# Nanobody substitutions against a DUF1413 domain protein

Target, a DUF1413 domain-containing protein from Bacillota (possibly one domain of it): MIITSETSLSDLFEIAIKATKDLSPNEEFIVKDLFRGFEWNRIPKGNRTKLGSQFFTYVNSNKCENIIALGKTAQNQQRYKSTI

Starting nanobody (VHH) binder: DVQLVESGGGLVQAGGSLRLSCAASGFTVNDSTMYWGRQAPGKGREWVSGIKKGKDTTAYASSVKGRFTISRDNAKNTLYLQMNNLKPEDTALYYCARLVWRESGGGIDSSFHWGQGTQVTVSS

Modelled complex:
């Protein structure tokens, strides 16, 4: 799927979830890292915020087994760690 | 109302073991992702271990993996850290933490509630 400024939040969320399956064990990341740099730049800031919130809720739900939330970066970005 | 009270620290020789406890009140431990962290003198806080809410999924810092085990006892509402094969570099104030968050204007505002900590000192 080609990401544009019009790509829906639900599609962005599914892309992010799918990208987590390629993480190495113990890898730390922020949501931005789940996208190529040019893809991330296409996402409107409002949707970056909403995507961050949806991803955080997913990680802290019963649906997410293998990712744990950590603290935030100095730039206030929520950090995560792959637990496998 | 939320309180986290750590205990079980002390002085131990290298190679020894300790079991830390974190008694929780004001919330149910199993309903939160819970953590152990530590802070050595003159250093910043270091994440040590975590256990996901409602799951047996655990994670560890590389420096403690294979030596430390996080667990919880839901009946006692208590988090544990079993520390084996202790080393002098494990000397620190150990504290438990609870991830808290709320929705705020379409975003997530998250932070940690920390306990006071329990001192662990490992002599050579």
């Amino acid at each position: 799927m080609i990401i544009t400024s019009e790509t829906s939040l639900s599609d962005l969320f599914e892309i992010a979830i799918k990208a987590t399956k390629d993480l190495s064990p113990n890898e730390e990341f922020i949501v931005k890292d789940l996208f190529r740099g040019f893809e991330w730049n296409r996402i409107p800031k409002g949707n970056r915020t909403k995507l961050g919130s949806q991803f955080f809720t997913y990680v802290n739900s019963n649906k997410c087994e293998n990712i744990i939330a950590l603290g935030k970066t100095a730039q206030n970005q929520q950090r995560y760690k792959s637990t496998i | 109302d939320v309180q986290l009270v750590e205990s079980g620290g002390g002085l131990v020789q290298a190679g020894g073991s300790l079991r830390l406890s974190c008694a929780a009140s004001g919330f149910t431990v199993n309903d939160s992702t819970m953590y152990w962290g530590r802070q050595a003198p003159g250093k910043g806080r270091e994440w040590v271990s975590g256990i996901k809410k409602g799951k047996d999924t655990t994670a560890y810092a590389s420096s403690v993996k294979g030596r430390f085990t996080i667990s919880r006892d839901n009946a006692k509402n208590t988090l544990y850290l079993q520390m084996n094969n202790l080393k002098p570099e494990d000397t620190a104030l150990y504290y438990c933490a609870r991830l808290v968050w709320r929705e705020s204007g379409g975003g997530i505002d998250s932070s940690f509630h920390w306990g006071q900590g329990t001192q662990v000192t490992v002599s050579s």

Numbering is sequential along each chain and follows no antibody scheme. The target site comprised a helix carrying Ser53, Phe56, Val59 and Asn60, a loop around Asn62 to Glu65, and strands bearing Ile67 to Lys72, Gln78 and Lys81, with Thr83 just beyond. All structures and binding effects here were computed rather than measured, and may be mistaken.

## CDR2 and the target's strands

Trial 1 put phenylalanine in place of binder Ala59. The predicted verdict was an improved binder. Alanine had contacted only target Thr83, whereas the ring lay against Ile68, Leu70 and Lys81, probably burying more of their hydrocarbon surface. Binder Trp47 and Ile108 also gained hydrogen bonds. This variant became the parent sequence, the base for further substitutions.

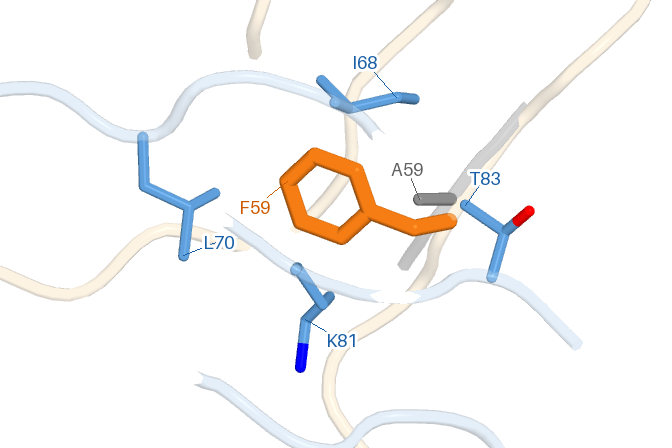
Phenylalanine (orange) in place of binder Ala59 (gray), with target Ile68, Leu70, Lys81 and Thr83 in blue. Here and below, any dashes link polar atoms that lie close in one sampled model; the description keeps to bonds found in a majority of the models.

In trial 2, glycine in place of binder Phe59 strongly disfavored predicted binding. The variant could not be placed reliably on the target and was dropped. Glycine presumably left bare the hydrophobic patch at target Ile68 and Leu70 that the ring had covered.

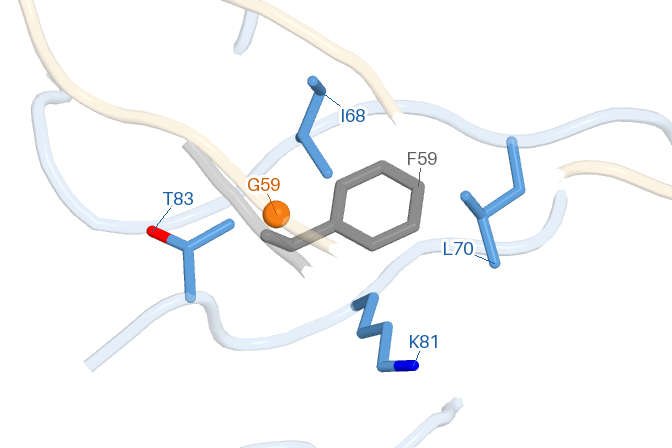
Glycine in place of binder Phe59, near target Ile68, Leu70, Lys81 and Thr83.

## CDR contacts along the target's strands and loop

With aspartate in place of Arg102 and isoleucine in place of Phe112, the trial 3 binder ended up stronger in the prediction and became the parent sequence. Position 102 made no lasting contact in either form. Ile112 still met target Gly71 but lacked the ring's contact with Leu70, while binder Asp109 gained a salt bridge to target Lys72. CDR3 may have settled differently, but neither substitution could be credited alone.

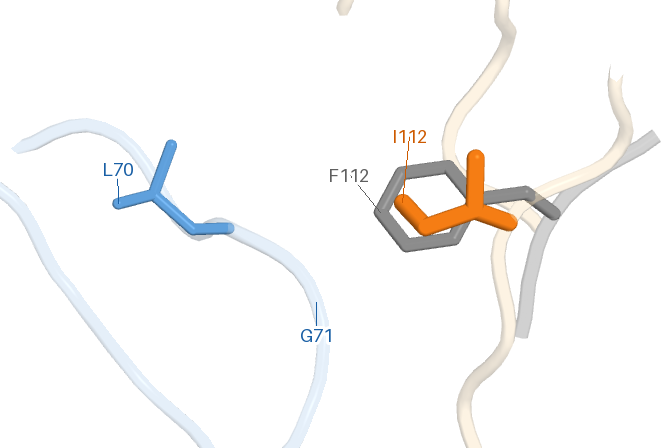
Isoleucine in place of binder Phe112, near target Leu70 and Gly71.

For histidine in place of binder Tyr35, the takeaway from trial 4 was that modelled binding deteriorated sharply. This CDR1 residue kept its hydrogen bond to the backbone of target Ala69 and added contacts with Ile68 and Leu70. However, target Glu65 lost its salt bridge to binder Lys55 and its backbone hydrogen bond to binder Thr57. The shorter side chain may have shifted the binder at CDR2's expense. Tyrosine stayed.

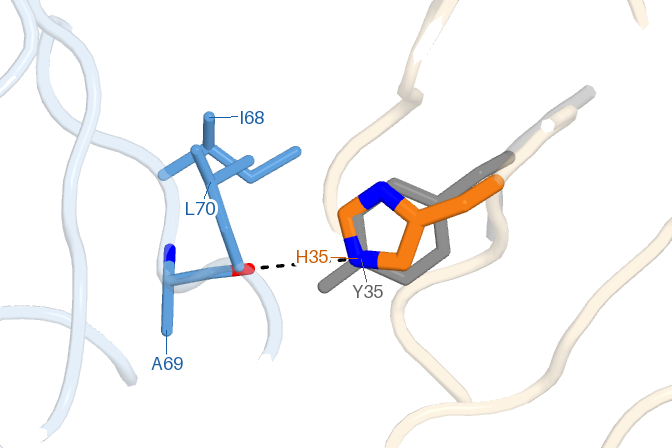
Histidine in place of binder Tyr35, near target Ile68, Ala69 and Leu70.

Trial 5 gave the binder glutamate in place of Lys55 and alanine in place of Gly107. The expected effect was weaker binding. Lys55 had formed a salt bridge with target Glu65 and a hydrogen bond to the Asn62 backbone. Glutamate only grazed that loop, plausibly repelled by its like charge. Position 107 remained marginal to target Ser53, and neither substitution was kept.

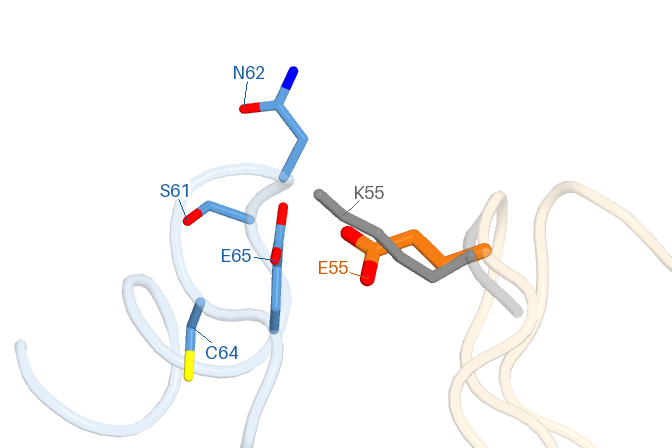
Glutamate in place of binder Lys55, near target Ser61, Asn62, Cys64 and Glu65.

Trial 6 combined tyrosine in place of binder Thr33, valine in place of Tyr35 and arginine in place of Ile112. What they did was greatly reduce predicted binding. No dependable complex emerged, and the set was discarded. Thr33 had been peripheral, but valine could not reproduce tyrosine's hydrogen bond to target Ala69, and arginine brought charge to the contact with Gly71. Any of the changes could have contributed.

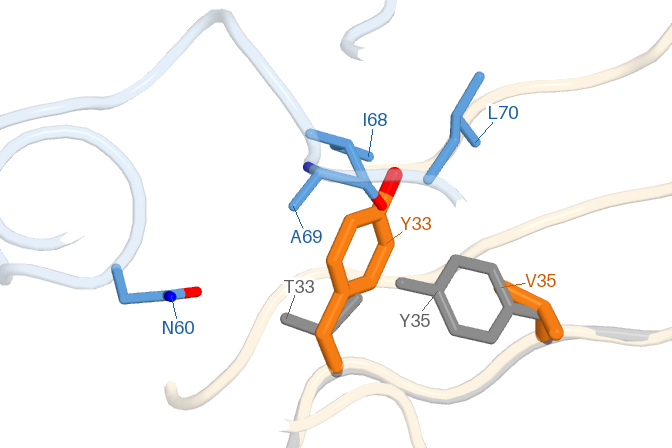
Tyrosine in place of binder Thr33 and valine in place of Tyr35, overlaid on the parent's pose near target Asn60, Ile68, Ala69 and Leu70.

## CDR3 and the target's helix

Trial 7 tested leucine in place of binder Ile108. The computed verdict was a roughly equivalent binder. Isoleucine had rested against target Ser53 and Phe56, with its backbone hydrogen-bonded to Ser53, whereas leucine's backbone bonded to target Lys72. Binder Gly106 picked up a bond to Ser53, and Asp109 lost its salt bridge. Gains and losses apparently balanced, and isoleucine stayed.

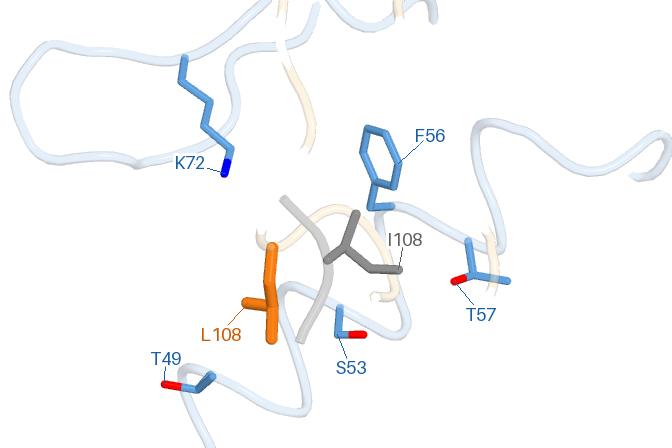
Leucine in place of binder Ile108, near target Ser53, Phe56 and Lys72.

In trial 8, glutamine in place of binder Leu99, with leucine in place of both Ile108 and Ile112, heavily disfavored modelled binding. The variant had no trustworthy placement and was dropped. Leu108 had been tolerated alone, so suspicion fell on the other changes or the combination. Polar glutamine may have suited target Phe56 less well than Leu99 had.

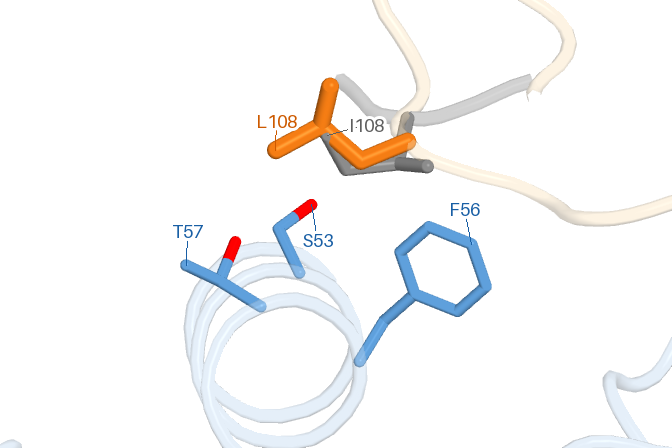
Leucine in place of binder Ile108, near target Ser53, Phe56 and Thr57.

## The CDRs across the helix and its neighbors

With valine in place of Lys52, the trial 9 binder came out far weaker in the prediction. Its bound position was unresolved. Lysine had reached from CDR2 to the backbone of target Val59 and Ile67 while lying along Glu65 and Ile68. Valine lacked both that reach and a side-chain hydrogen-bond donor, which probably explained the loss. Lysine was retained.

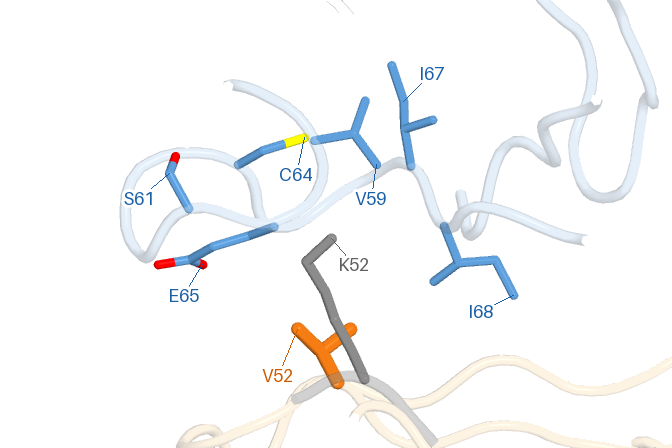
Valine in place of binder Lys52, near target Val59, Cys64, Glu65, Ile67 and Ile68.

Trial 10 introduced leucine in place of binder Gly50, valine in place of Leu99 and threonine in place of Ser110. The takeaway was a steep fall in predicted binding. With no credible complex, the cause remained open. Leucine might have crowded the space beside target Ile68, or valine fallen short of Phe56, which binder Ser110 had also contacted. The parent sequence stood.

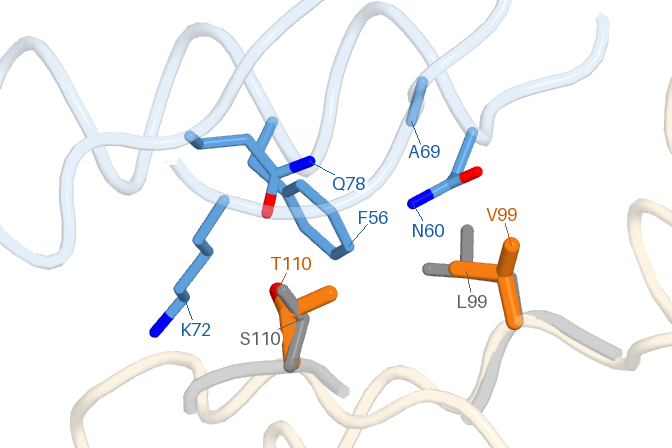
Threonine in place of binder Ser110 and valine in place of Leu99, overlaid on the parent's pose near target Phe56 and Gln78.

In trial 11, the expected effect of phenylalanine in place of binder Leu99 and isoleucine in place of Asp109 was much weaker binding. No reliable arrangement was found, and both were discarded. Isoleucine removed the charge that had paired with target Lys72, and the ring may have been too bulky beside target Phe56.

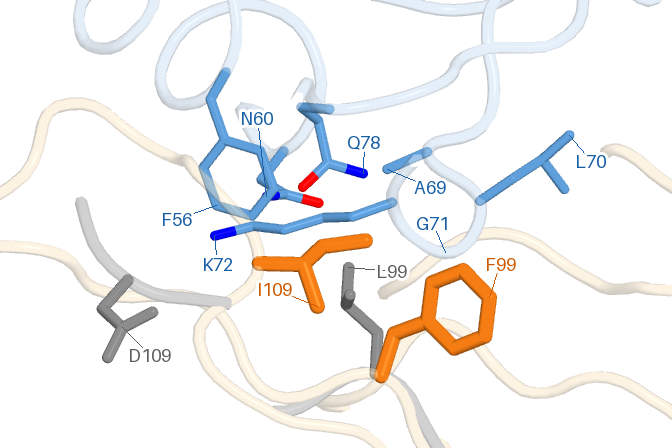
Phenylalanine in place of binder Leu99 and isoleucine in place of Asp109, overlaid on the parent's pose near target Phe56 and Lys72.

Trial 12 combined arginine in place of binder Lys53, valine in place of Ile108 and threonine in place of Ser110. Together they boosted predicted binding. Arginine hydrogen-bonded to the backbone of target Asn60, a residue that lysine had only brushed. Valine preserved isoleucine's contacts. Threonine kept serine's contact with target Phe56 and hydrogen bond to Gln78, and also nestled against Gln78, perhaps through its extra methyl group. All three entered the parent sequence, their separate contributions unknown.

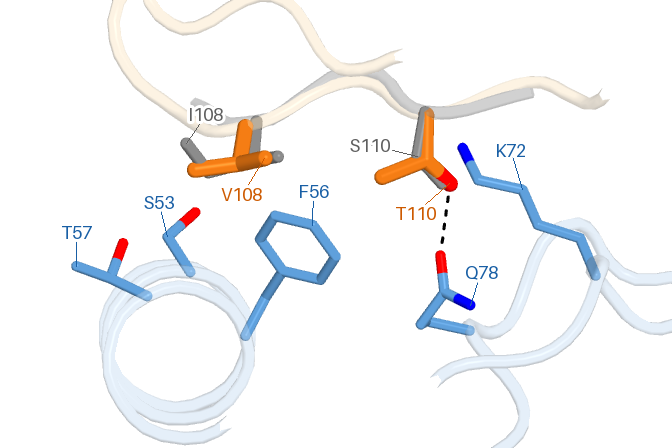
Valine in place of binder Ile108 and threonine in place of Ser110, near target Ser53, Phe56 and Gln78.

Trial 13 put phenylalanine in place of binder Tyr35, aspartate in place of Gly50 and proline in place of Gly107. The predicted verdict was a severely impaired binder. It lacked a well-defined placement and was dropped. Possible causes were the loss of the hydroxyl that had bonded to target Ala69, a new charge near Ile68, and a stiffened binder loop beside target Ser53.

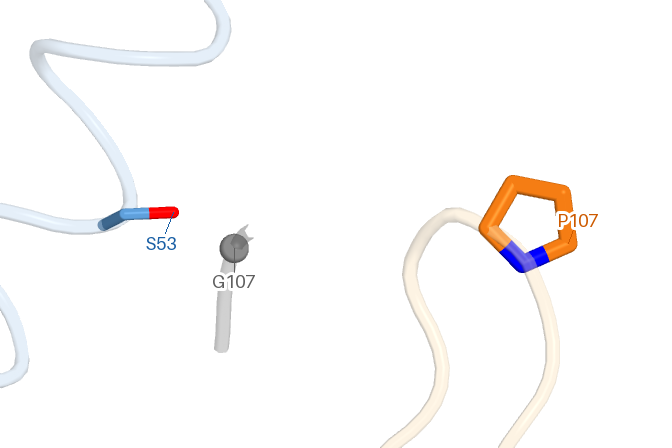
Proline in place of binder Gly107, overlaid on the parent's pose near target Ser53.

In trial 14, tryptophan in place of binder Lys52, with phenylalanine in place of both Trp101 and Val108, strongly disfavored computed binding. No convincing complex formed, and none was kept. Tryptophan probably could not reproduce lysine's bonds to the backbone of target Val59, Cys64 and Ile67, while the other changes reshaped the surface facing target Phe56.

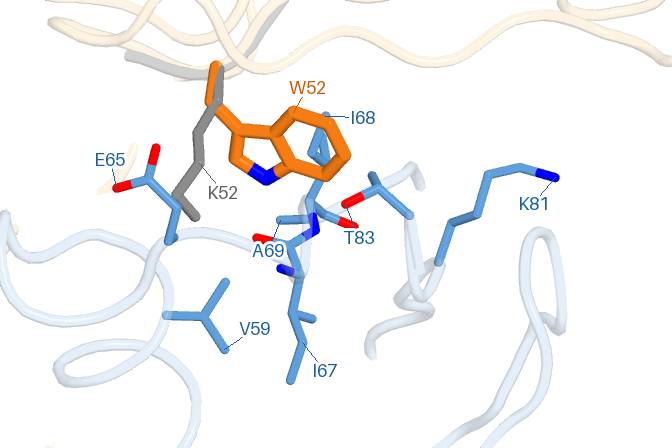
Tryptophan in place of binder Lys52, overlaid on the parent's pose near target Val59, Glu65, Ile67 and Ile68.

With methionine in place of Lys55 and leucine in place of Ile112, the trial 15 binder ended up weaker as modelled. Methionine lay against target Asn62, Cys64 and Glu65 but made neither lysine's salt bridge nor its hydrogen bond, and binder Thr57 lost a bond to Glu65. Leucine still met target Gly71. As in trial 5, the missing positive charge seemed the likelier cause, and the parent sequence stood.

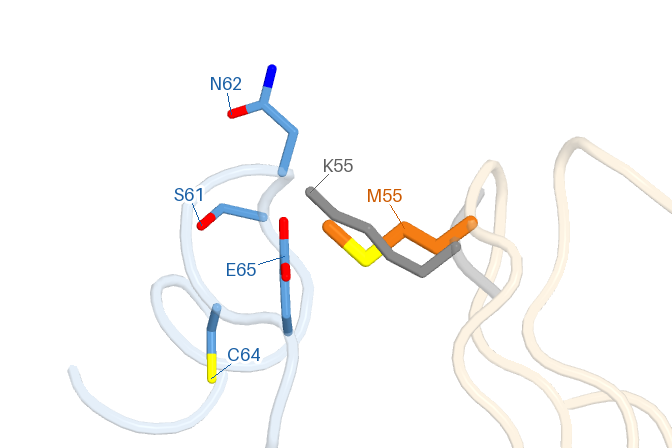
Methionine in place of binder Lys55, near target Ser61, Asn62, Cys64 and Glu65.

Trial 16 returned alanine in place of binder Phe59 and serine in place of Thr110. The takeaway was that predicted binding deteriorated. Alanine reached target Lys81 but neither Ile68 nor Leu70. Serine kept the hydrogen bond to target Gln78 and gained a backbone bond to Lys72, but lost the close fit against Gln78. Reduced nonpolar contact plausibly explained the decline, and neither reversal was kept.

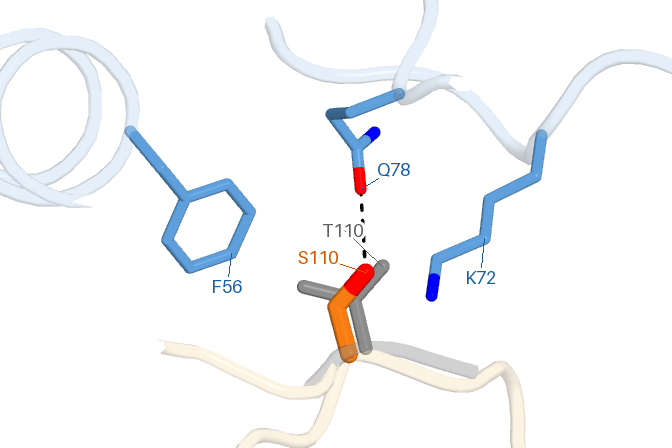
Serine in place of binder Thr110, near target Phe56, Lys72 and Gln78.

What leucine in place of binder Trp101 did, in trial 17, was sharply reduce expected binding. The variant could not be positioned with any certainty. The broad indole had spanned target Phe56 and Asn60, a stretch of helix that leucine was probably too small to cover. Tryptophan stayed.

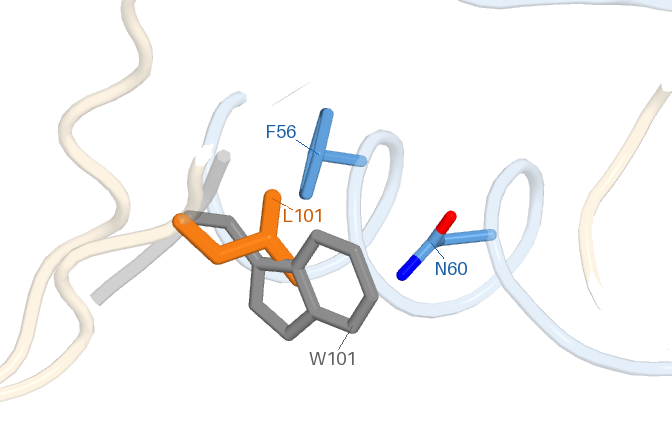
Leucine in place of binder Trp101, near target Phe56 and Asn60.

## The whole interface

The best design came from trial 12, with a confidently modelled interface and far better predicted binding than the start. It carried the new residues Arg53, Phe59, Asp102, Val108, Thr110 and Ile112.

Final sequence: DVQLVESGGGLVQAGGSLRLSCAASGFTVNDSTMYWGRQAPGKGREWVSGIKRGKDTTFYASSVKGRFTISRDNAKNTLYLQMNNLKPEDTALYYCARLVWDESGGGVDTSIHWGQGTQVTVSS

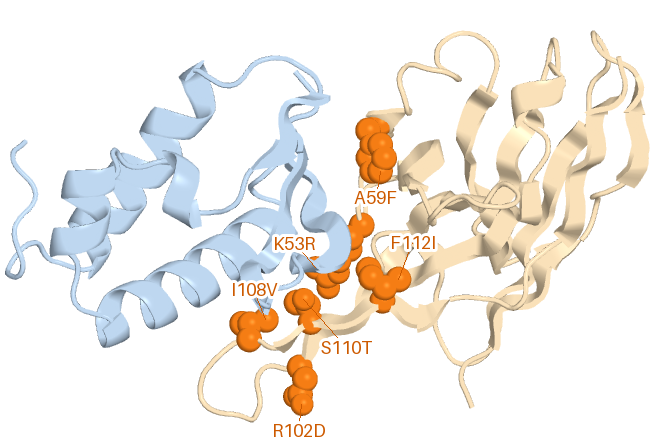
The final complex, with the target pale blue, the binder pale orange and side chains that differ from the start as orange spheres.

The predictions favored a large hydrophobic side chain, phenylalanine, at binder position 59 over target Ile68 and Leu70, and tryptophan at 101 against target Phe56 and Asn60. They also favored binder Lys52, a long donor reaching the target backbone, and Tyr35, hydrogen-bonded to target Ala69. Single substitutions supported each of these.

Combined substitutions gave less direct support for binder Lys55 and Asp109 opposite the charges of target Glu65 and Lys72, for binder Leu99, Val108 and Thr110 around target Phe56, and for binder Arg53 at target Asn60. The predictions argued against shrinking the aromatic contacts, trading the charged partners for nonpolar side chains and, more tentatively, enlarging binder Gly50.